# Design review of an antibody Fv against NifZ

The binder covers a patch of beta strands and neighbouring loops on NifZ from Magnetospirillum gryphiswaldense. The strands present small hydrophobic residues and glycines bordered by tyrosines, while one loop offers an aspartate, a threonine and backbone groups for hydrogen bonding. All structures and outcomes here come from computational prediction, and none has been checked by experiment.

Target sequence: MVEAEASELYGPPAFEPGEKVHSIREIRNDGTYPGLAMGEFLIHRGDVGYVKSVGTYLNRFYVYAIDFVDRGMLVGMRTHEIESLEQPQ

Starting design: VH: QVQLQQSGAELVRPGTSVKISCKASGYTFTNHFMGWVKQRPGHGLEWIGDIDPEDGETNYNEKFKGKATLTADTSSSTAYMQLSSLTSEDSAVYFCATDPLLHNYWGQGTTLTVSS VL: DIQMTQSSSSFSVSLGDRTTITCKASEDISYFLAWFQQKPGNAPRLLISGTSLLLTGVPSRFSGSGSGKDYTLSITSLQTEDVATYYCQQDLSLPLTFGGGTKLEIK

A model of the two together, with the target as the first chain:
């Protein structure tokens, strides 16, 4: 599911590498995360992670590679799926 | 797990068309774009375009507009690429690939040979 | 279109050596750079995204670095299974573009 038409790429990424974040969504494996069953939860709301890198998905939106340290998982997250745990600037 | 199974090798004559299939399994087909890549010796890898299987929206590399047509059939979880007006320059290996947010899965490739 | 240039098309290296492969973009691509490995008869395999992020299952002897227009893939302690062609790719803008590839051979 893609949020069409909102071009967040006109501005800078909302999060930077090294930033501490947490998930605000429950994320299930749709089959594409290796080593886990389809439909199994990957990420629960409140899970804490750190931004490892920022990329784009086919020049449509930013994708954040989040290291969810307590789960030992690296998961791609969209801007609206995470929030910063560092003080707002 | 995730598998992208492409149709077999094709040997065709110039001026004809061919349709290459890419059958996806092991993941939710409509959640991720399907991309197509051309590989020829000496030309490396070229991105052809991609399609959103959910609504059929496509993006094409300008070089391949008019040459390639991408479609998807959600009922069979299969993406297709049709190549038209074939010439020897279209002889290549063609890959489908999906890029589901940090994980990258590729089909095995389909060899197309265009020969008089 | 953003052109990606890999200046070396091939070279031979010894087992156990450190090897670097370079990639230059025609414009600033702001770290939106990936590296792929392709062995003969196989599809490409994504190794690194976002310049330096190693994907799960990629050996730690691989690393990526760079900024602006200039990017590097490094392989320390080269192994026989690292014999392959390596491609860079930018994903900052459409069309997505690849470098021409760099083939690594042993000896």
């Amino acid at each position: 599911m893609v949020e069409a038409e909102a071009s967040e790429l006109y501005g800078p990424p909302a999060f930077e590498p090294g930033e501490k974040v947490h998930s605000i969504r429950e994320i299930r494996n749709d089959g594409t995360y290796p080593g886990l069953a389809m439909g199994e939860f990957l990420i629960h709301r409140g899970d804490v992670g750190y931004v490892k890198s920022v990329g784009t998905y086919l020049n449509r939106f930013y994708v954040y590679a989040i290291d969810f340290v307590d789960r030992g998982m690296l998961v791609g997250m969209r801007t609206h799926e995470i929030e910063s745990l560092e003080q707002p600037q | 797990q995730v598998q992208l199974q492409q149709s077999g090798a094709e040997l065709v004559r110039p001026g004809t068309s061919v349709k290459i299939s890419c059958k996806a399994s092991g993941y939710t087909f409509t959640n991720h774009f399907m991309g197509w890549v051309k590989q020829r010796p000496g030309h490396g890898l070229e991105w052809i375009g991609d399609i959103d299987p959910e609504d059929g929206e496509t993006n094409y590399n300008e070089k391949f507009k008019g040459k390639a047509t991408l479609t998807a059939d959600t009922s069979s979880s299969t993406a297709y690429m049709q190549l038209s007006s074939l010439t020897s320059e279209d002889s290549a290996v063609y890959f489908c690939a999906t890029d589901p947010l940090l994980h990258n899965y590729w089909g095995q490739g389909t060899t197309l040979t265009v020969s008089s | 279109d953003i052109q990606m240039t890999q200046s070396s098309s091939s070279f031979s290296v010894s087992l156990g050596d450190r090897t670097t492969i370079t990639c230059k973009a025609s414009e600033d691509i702001s770290y939106f750079l990936a590296w792929f490995q392709q062995k003969p008869g196989n599809a490409p395999r994504l190794l690194i995204s976002g310049t330096s992020l190693l994907l799960t299952g990629v050996p730690s002897r691989f690393s990526g670095s760079g900024s602006g227009k200039d990017y590097t893939l490094s392989i320390t302690s080269l192994q026989t299974e690292d014999v392959a062609t390596y491609y860079c790719q930018q994903d900052l803008s459409l069309p997505l573009t690849f470098g021409g590839g760099t083939k690594l051979e042993i000896k």

Binder residues are marked VH or VL, and unmarked residues belong to the target. Numbering runs sequentially along each chain and follows no antibody scheme.

At the start, CDR-H1 lies along the target's D30 to T32 loop and reaches Y57, L58 and R60 through VH F33. CDR-H3 spans that loop and the strands, with VH L101 against Y57 and V63, and VH L102 against A65 and L74 to G76. VL meets the strands around G55, T56 and L74. Each step is built on, and compared with, the best design so far, called the working design.

Step 1. Taken as a whole, the variant with VH T28I, VH H103E, VL Y31R and VL F32K may well bind less tightly than the working design, according to the prediction. It cannot be placed reliably on the target, so its contacts are unknown. Beforehand, VH T28 hydrogen-bonds to D30, VH H103 rests on Y33 and P34, VL F32 covers G55, T56 and Y62, and VL Y31 has no stable partner. Replacing two contacting rings with charged side chains is a plausible cause, but no single change can be blamed. All four are dropped.

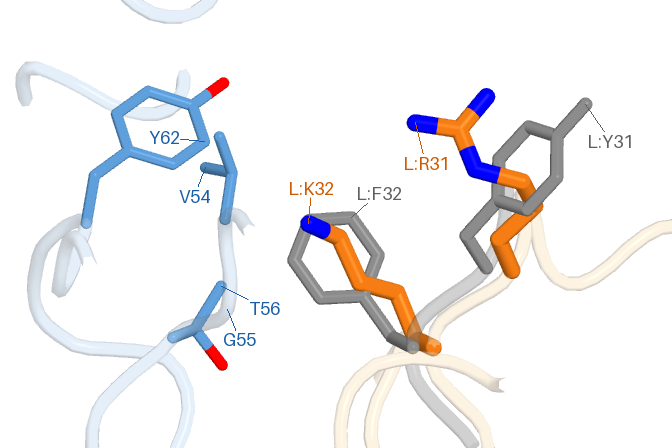
VL F32K and VL Y31R near target V54, G55, T56 and Y62, with the variant laid onto the earlier pose, old side chains in gray, new ones in orange and target residues in blue. These views use one predicted model apiece and draw its polar contacts as dashes; the discussion ignores those that don't recur across predictions.

Step 2. Consider VH H32N, which tends to leave predicted binding alone. In CDR-H1, asparagine keeps the histidine's hydrogen bond to D30 but gives up its contact with T32, and VH T28 no longer leans on D30. The hydrogen bond may be the more useful part of this residue's role. Histidine stays.

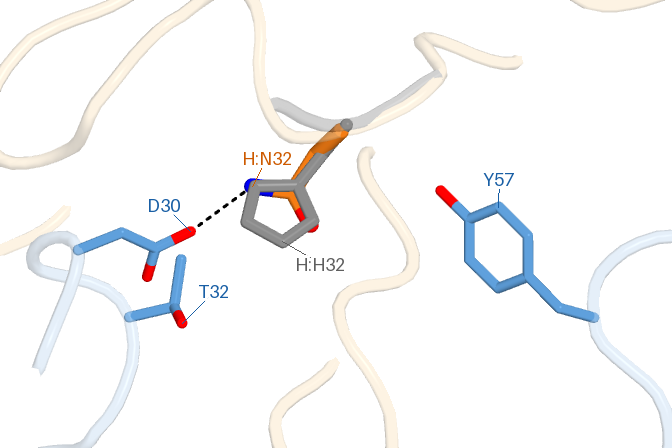
VH H32N with target D30, T32 and Y57.

Step 3. Flag on VH T28F: possible no-op for predicted affinity. This CDR-H1 position loses the threonine's hydrogen bond to the D30 backbone, keeps the bond between the two backbones and adds contact with M38. The loss and gain may cancel, or both may be minor. The change is not kept.

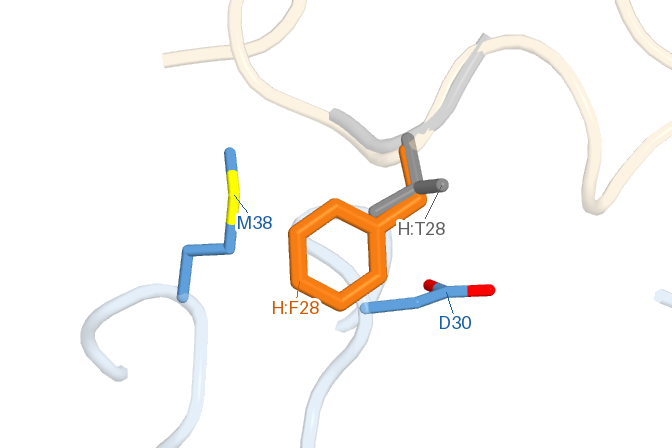
VH T28F with target D30 and M38.

Step 4. Under VL L94I, computed affinity for the target holds steady. Both isomers sit against N59 from CDR-L3, as suits so conservative a swap. A salt bridge appears between VH D50 and R60 without evident benefit, and leucine remains.

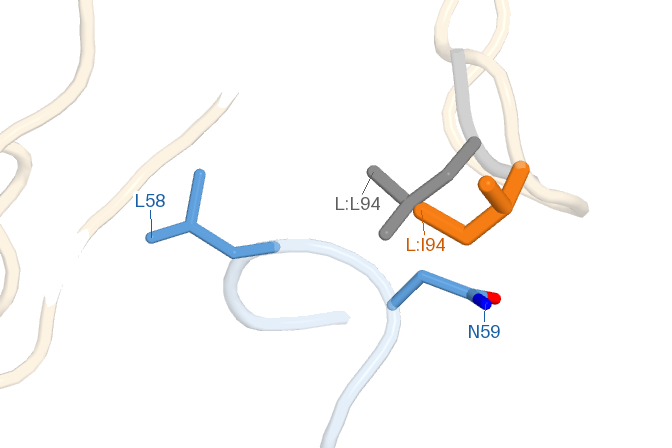
VL L94I beside target L58 and N59.

Step 5. Engagement of the target by the VH Y27N variant wanes in the model. The CDR-H1 tyrosine lies against G31 and T32, whereas the smaller asparagine only grazes the loop. VH T28 also loses a hydrogen bond to the D30 backbone, and VH N31 its packing against D30. The ring probably both covers the target loop and steadies its own neighbours. Tyrosine is retained.

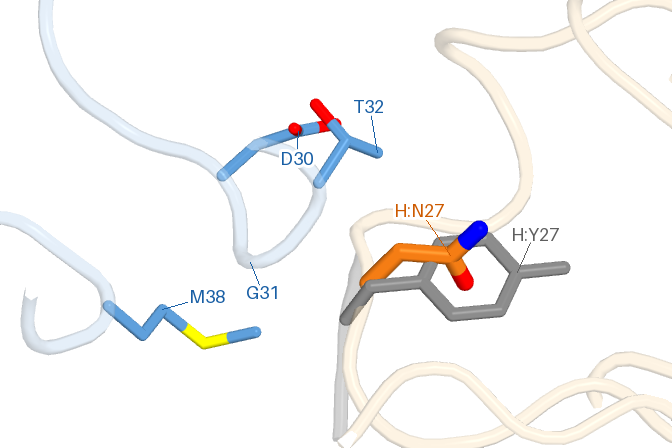
VH Y27N with target D30, G31, T32 and M38.

Step 6. For VH F33L, the model expects binding to hold. At this CDR-H1 position, leucine preserves the backbone hydrogen bond to Y57 and the contacts with Y57, L58 and R60, suggesting that hydrophobic bulk suffices without a ring. VH P100 gains contact with L58, and the VH D50 bridge to R60 appears again. The working design keeps phenylalanine.

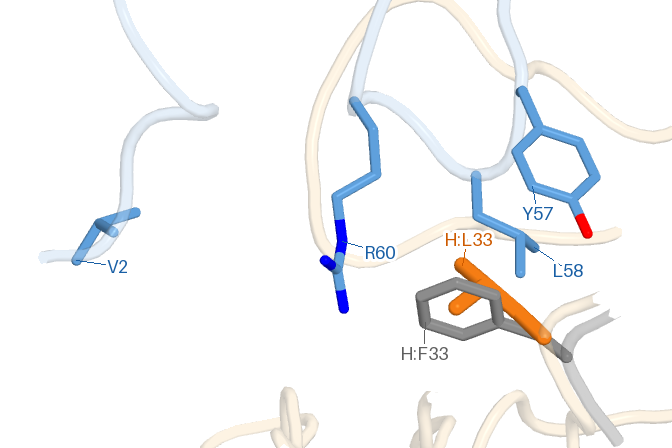
VH F33L with target V2, Y57, L58 and R60.

Step 7. Taken alone, the VH T28E variant is predicted to bind about as tightly as the working design. Like phenylalanine, glutamate loses the threonine's hydrogen bond, keeps the backbone pairing with D30 and reaches M38. Elsewhere, VH H103 picks up T32 and VL F32 lets go of Y62. Tolerance of such different side chains suggests that VH position 28 works mainly through its backbone. Threonine stays.

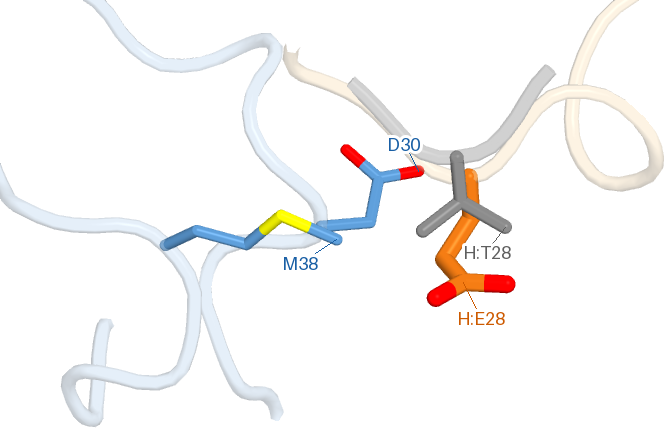
VH T28E beside target D30 and M38.

Step 8. Consider VH G26L, which leaves modelled binding much as it is. The glycine, at the edge of CDR-H1, only brushes D30, G31 and M38, and leucine does no more than brush the latter two. The added bulk apparently finds nothing to fill, and it is not adopted.

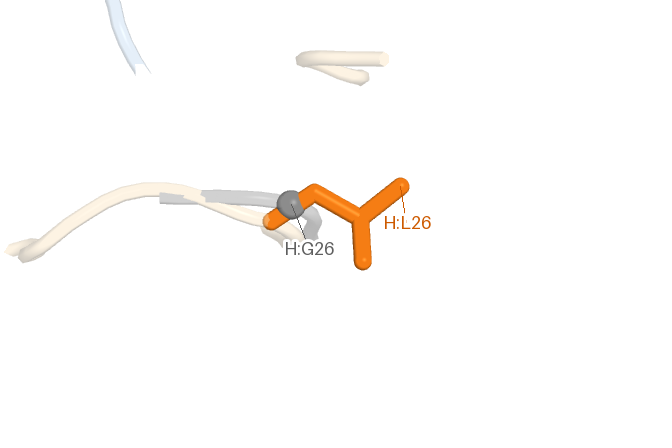
VH G26L, with no target residue close enough to draw.

Step 9. Flag on VL L54I: little or no effect on predicted affinity. Neither side chain at this CDR-L2 position makes lasting contact with the target. VL D91 gains hydrogen bonds to T56 and VH D50 bridges to R60, but these bring no clear advantage. The starting sequence remains the working design.

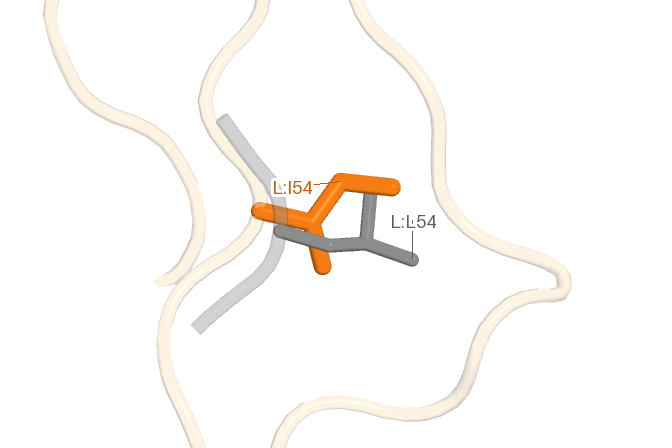
VL L54I, with no target residue near enough to show.

Step 10. Under VL D91E, predicted affinity goes up. This CDR-L3 residue hydrogen-bonds to T56 through its backbone both before and after the acid is lengthened. The only new contact is the VH D50 bridge to R60, which also appears without benefit in steps 4, 6 and 9, so the contacts do not explain the gain. VL E91 is carried forward.

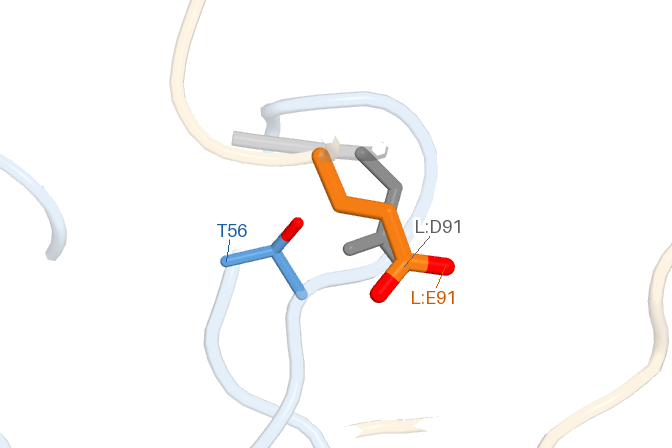
VL D91E with target T56.

Step 11. Engagement of the target by the variant with VH D99I and VH L101F is predicted to intensify. In CDR-H3, an aspartate that hardly reaches Y57 becomes an isoleucine lying against Y57 and L58. VH L101, by now on V63 and G76, becomes a ring spread over G55, V63, Y64 and A65. VL L94 gains L58, while VH P100 leaves T32 and the VH D50 salt bridge disappears. Fuller nonpolar coverage of a hydrophobic surface is the likely reason, though the two contributions cannot be separated. Both changes are kept.

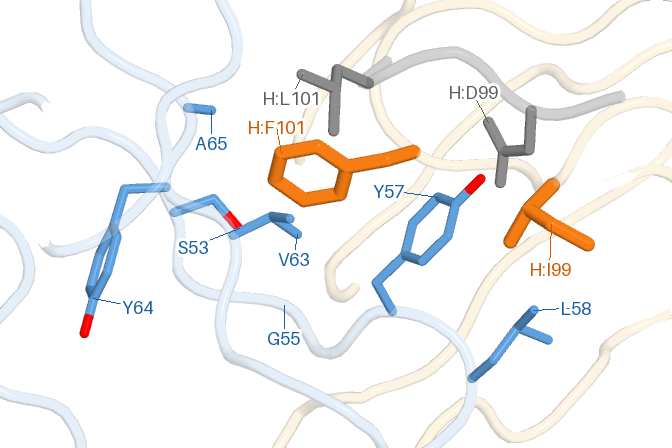
VH L101F and VH D99I with target S53, G55, Y57, L58, V63, Y64 and A65, the old binder laid onto the new pose.

Step 12. For VH H32N, now made in the updated working design, the model expects binding to hold. As in step 2, the hydrogen bond to D30 survives and the contact with T32 goes, although here VH H103 takes up contact with T32. The ring seems dispensable in both backgrounds, but removing it gains nothing and the change is set aside.

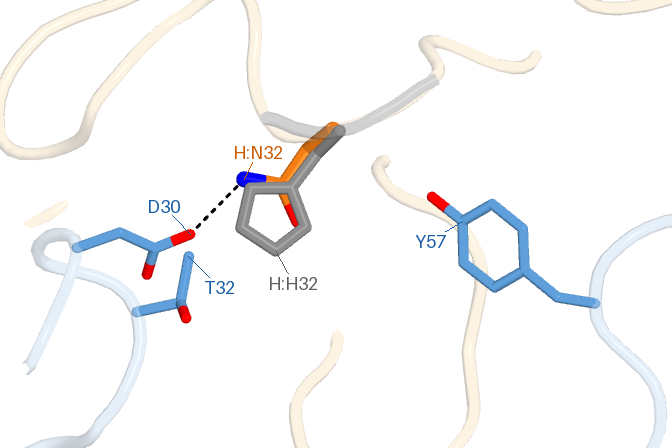
VH H32N alongside target D30, T32 and Y57.

Step 13. Taken alone, the VH P100S variant may well bind more tightly than the working design, by the model's estimate. The proline has no consistent target contact at this stage, whereas serine meets Y57. Its CDR-H3 neighbours adjust: VH F101 trades Y64 for S53 and V54, and VH I99 comes off Y57 and L58. VH H32 also settles against D30. Removing proline's backbone constraint may let the loop seat better, which could matter more than any one contact. Serine is adopted.

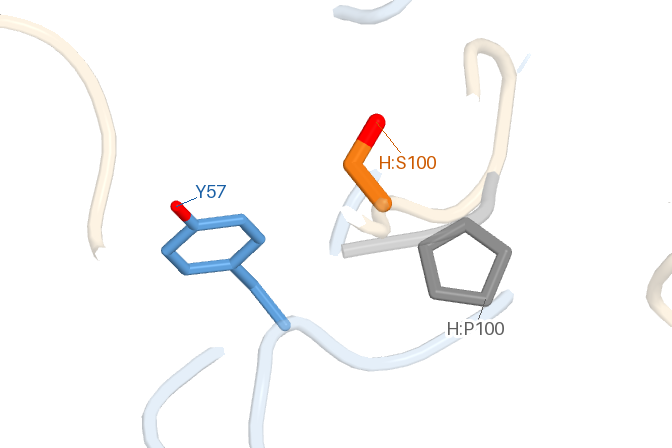
VH P100S with target Y57.

Step 14. Consider VH F101Y, VL L53M, VL L92Y and VL L96S, which together tend to improve predicted binding. The ring at VH 101 keeps V63 but leaves S53, V54, G55 and A65 for Y57, F61, G76 and R78. In CDR-L2, where leucine touches S53 and L74, VL M53 takes over the ring's former patch of S53, V54, G55, V63 and A65. In CDR-L3, VL position 92 only skims N59 either way, and VL position 96 loses a faint contact with L58. Elsewhere, VH I99 regains Y57 and adds a backbone hydrogen bond to it, VH V2 reaches T32, VH S100 leaves Y57, and VH H32 loses its packing against D30 and T32. Tyrosine and methionine plausibly help by covering adjoining parts of the strands, but no change is isolated. All four are carried forward.

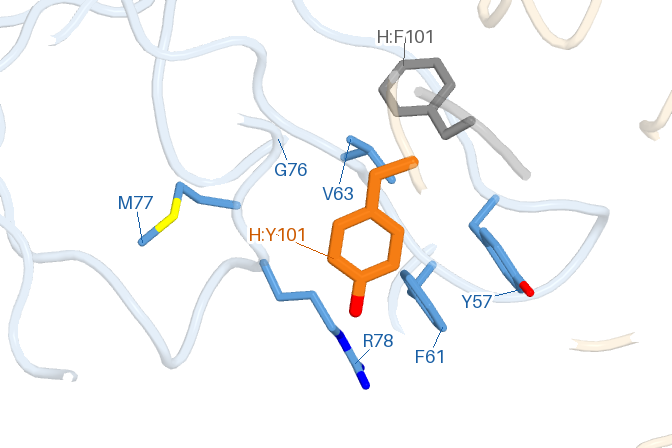
VH F101Y with target Y57, F61, V63, G76, M77 and R78, the old binder laid onto the new pose.

Step 15. Flag on VH Y101I with VL Y92R: possible loss of predicted affinity. Isoleucine keeps V63 and G76 and adds M77, but lacks the tyrosine's contacts with Y57, F61 and R78. VL R92 is as marginal to N59 as the tyrosine it replaces, and VL E91 loses a contact with L58. The missing ring at VH 101 is the likelier cause, though a cost from the new positive charge cannot be excluded. Neither change is kept.

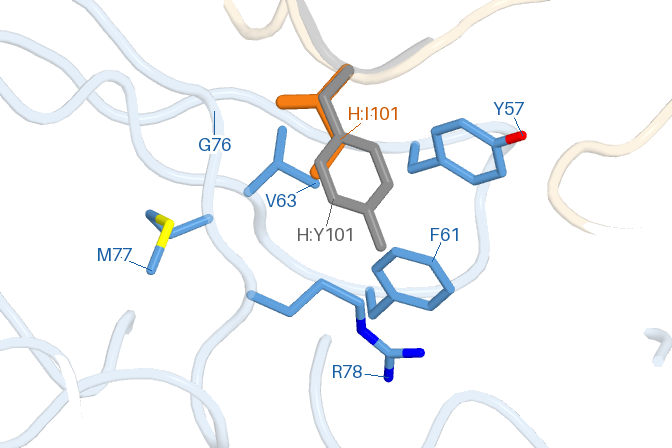
VH Y101I with target Y57, F61, V63, G76, M77 and R78.

Step 16. Under VL M53T, computed affinity goes down. Threonine touches K52 and hydrogen-bonds to S53, but no longer reaches V54, G55, V63 or A65. The binder shifts on the target, with VH I99 losing its packing against Y57 and VH S100 its hydrogen bond and packing with T32. New contacts from VH H32 to T32, VH D50 to L58 and VH Y101 to S53 do not make up the difference. A short polar side chain appears poorly suited to this largely nonpolar patch, and methionine stays.

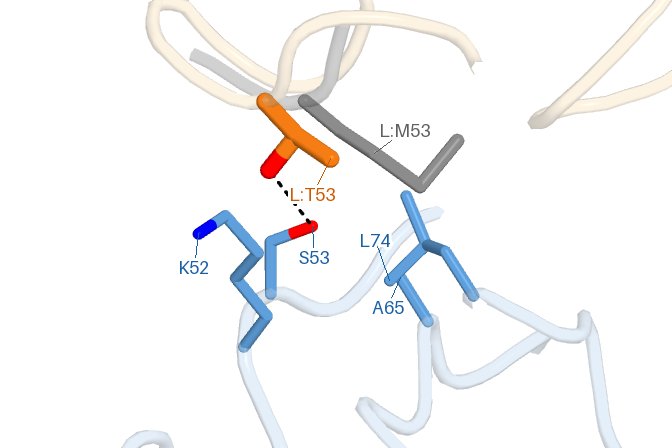
VL M53T with target K52, S53, A65 and L74, the old binder laid onto the new pose.

The best design is the one from step 14, carrying VH D99I, VH P100S, VH L101Y, VL L53M, VL D91E, VL L92Y and VL L96S. It is predicted to bind far better than the start, and its interface is modelled with confidence.

Final design: VH: QVQLQQSGAELVRPGTSVKISCKASGYTFTNHFMGWVKQRPGHGLEWIGDIDPEDGETNYNEKFKGKATLTADTSSSTAYMQLSSLTSEDSAVYFCATISYLHNYWGQGTTLTVSS VL: DIQMTQSSSSFSVSLGDRTTITCKASEDISYFLAWFQQKPGNAPRLLISGTSMLLTGVPSRFSGSGSGKDYTLSITSLQTEDVATYYCQQEYSLPSTFGGGTKLEIK

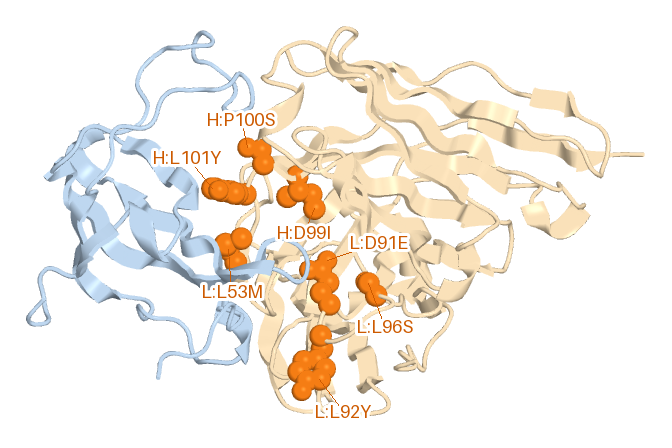
The whole final complex, with the target in pale blue, the binder in pale orange and side chains that differ from the start as orange spheres.

On the target's strands, the predictions favor broad hydrophobic and aromatic coverage. That means a ring at VH 101 among Y57, F61, V63 and R78, a long nonpolar side chain at VL 53 over V54, G55 and A65, and a hydrophobic residue at VH 99 beside Y57. The evidence for VH 99 and VH 101 comes only from combined changes. Single changes favor serine over proline at VH 100 and, for unclear reasons, glutamate over aspartate at VL 91. VH L102 covers A65 and L74 to G76 in both the starting and final designs but is untested, and VH 33 accepts phenylalanine or leucine.

On the D30 to P34 loop, the predictions favor keeping the ring of VH Y27. Around it lie hydrogen bonds to D30 from the VH 28 backbone, VH N31 and a donor at VH 32, and to T32 from VH S100, VH H103 and VH Y105. The substitutions tried at VH 26, VH 28, VL 54 and VL 94 offer little. The predictions argue against short polar residues at VH 27 and VL 53 and, less certainly, against removing the ring at VH 101 or putting charges in place of VH H103 and VL F32.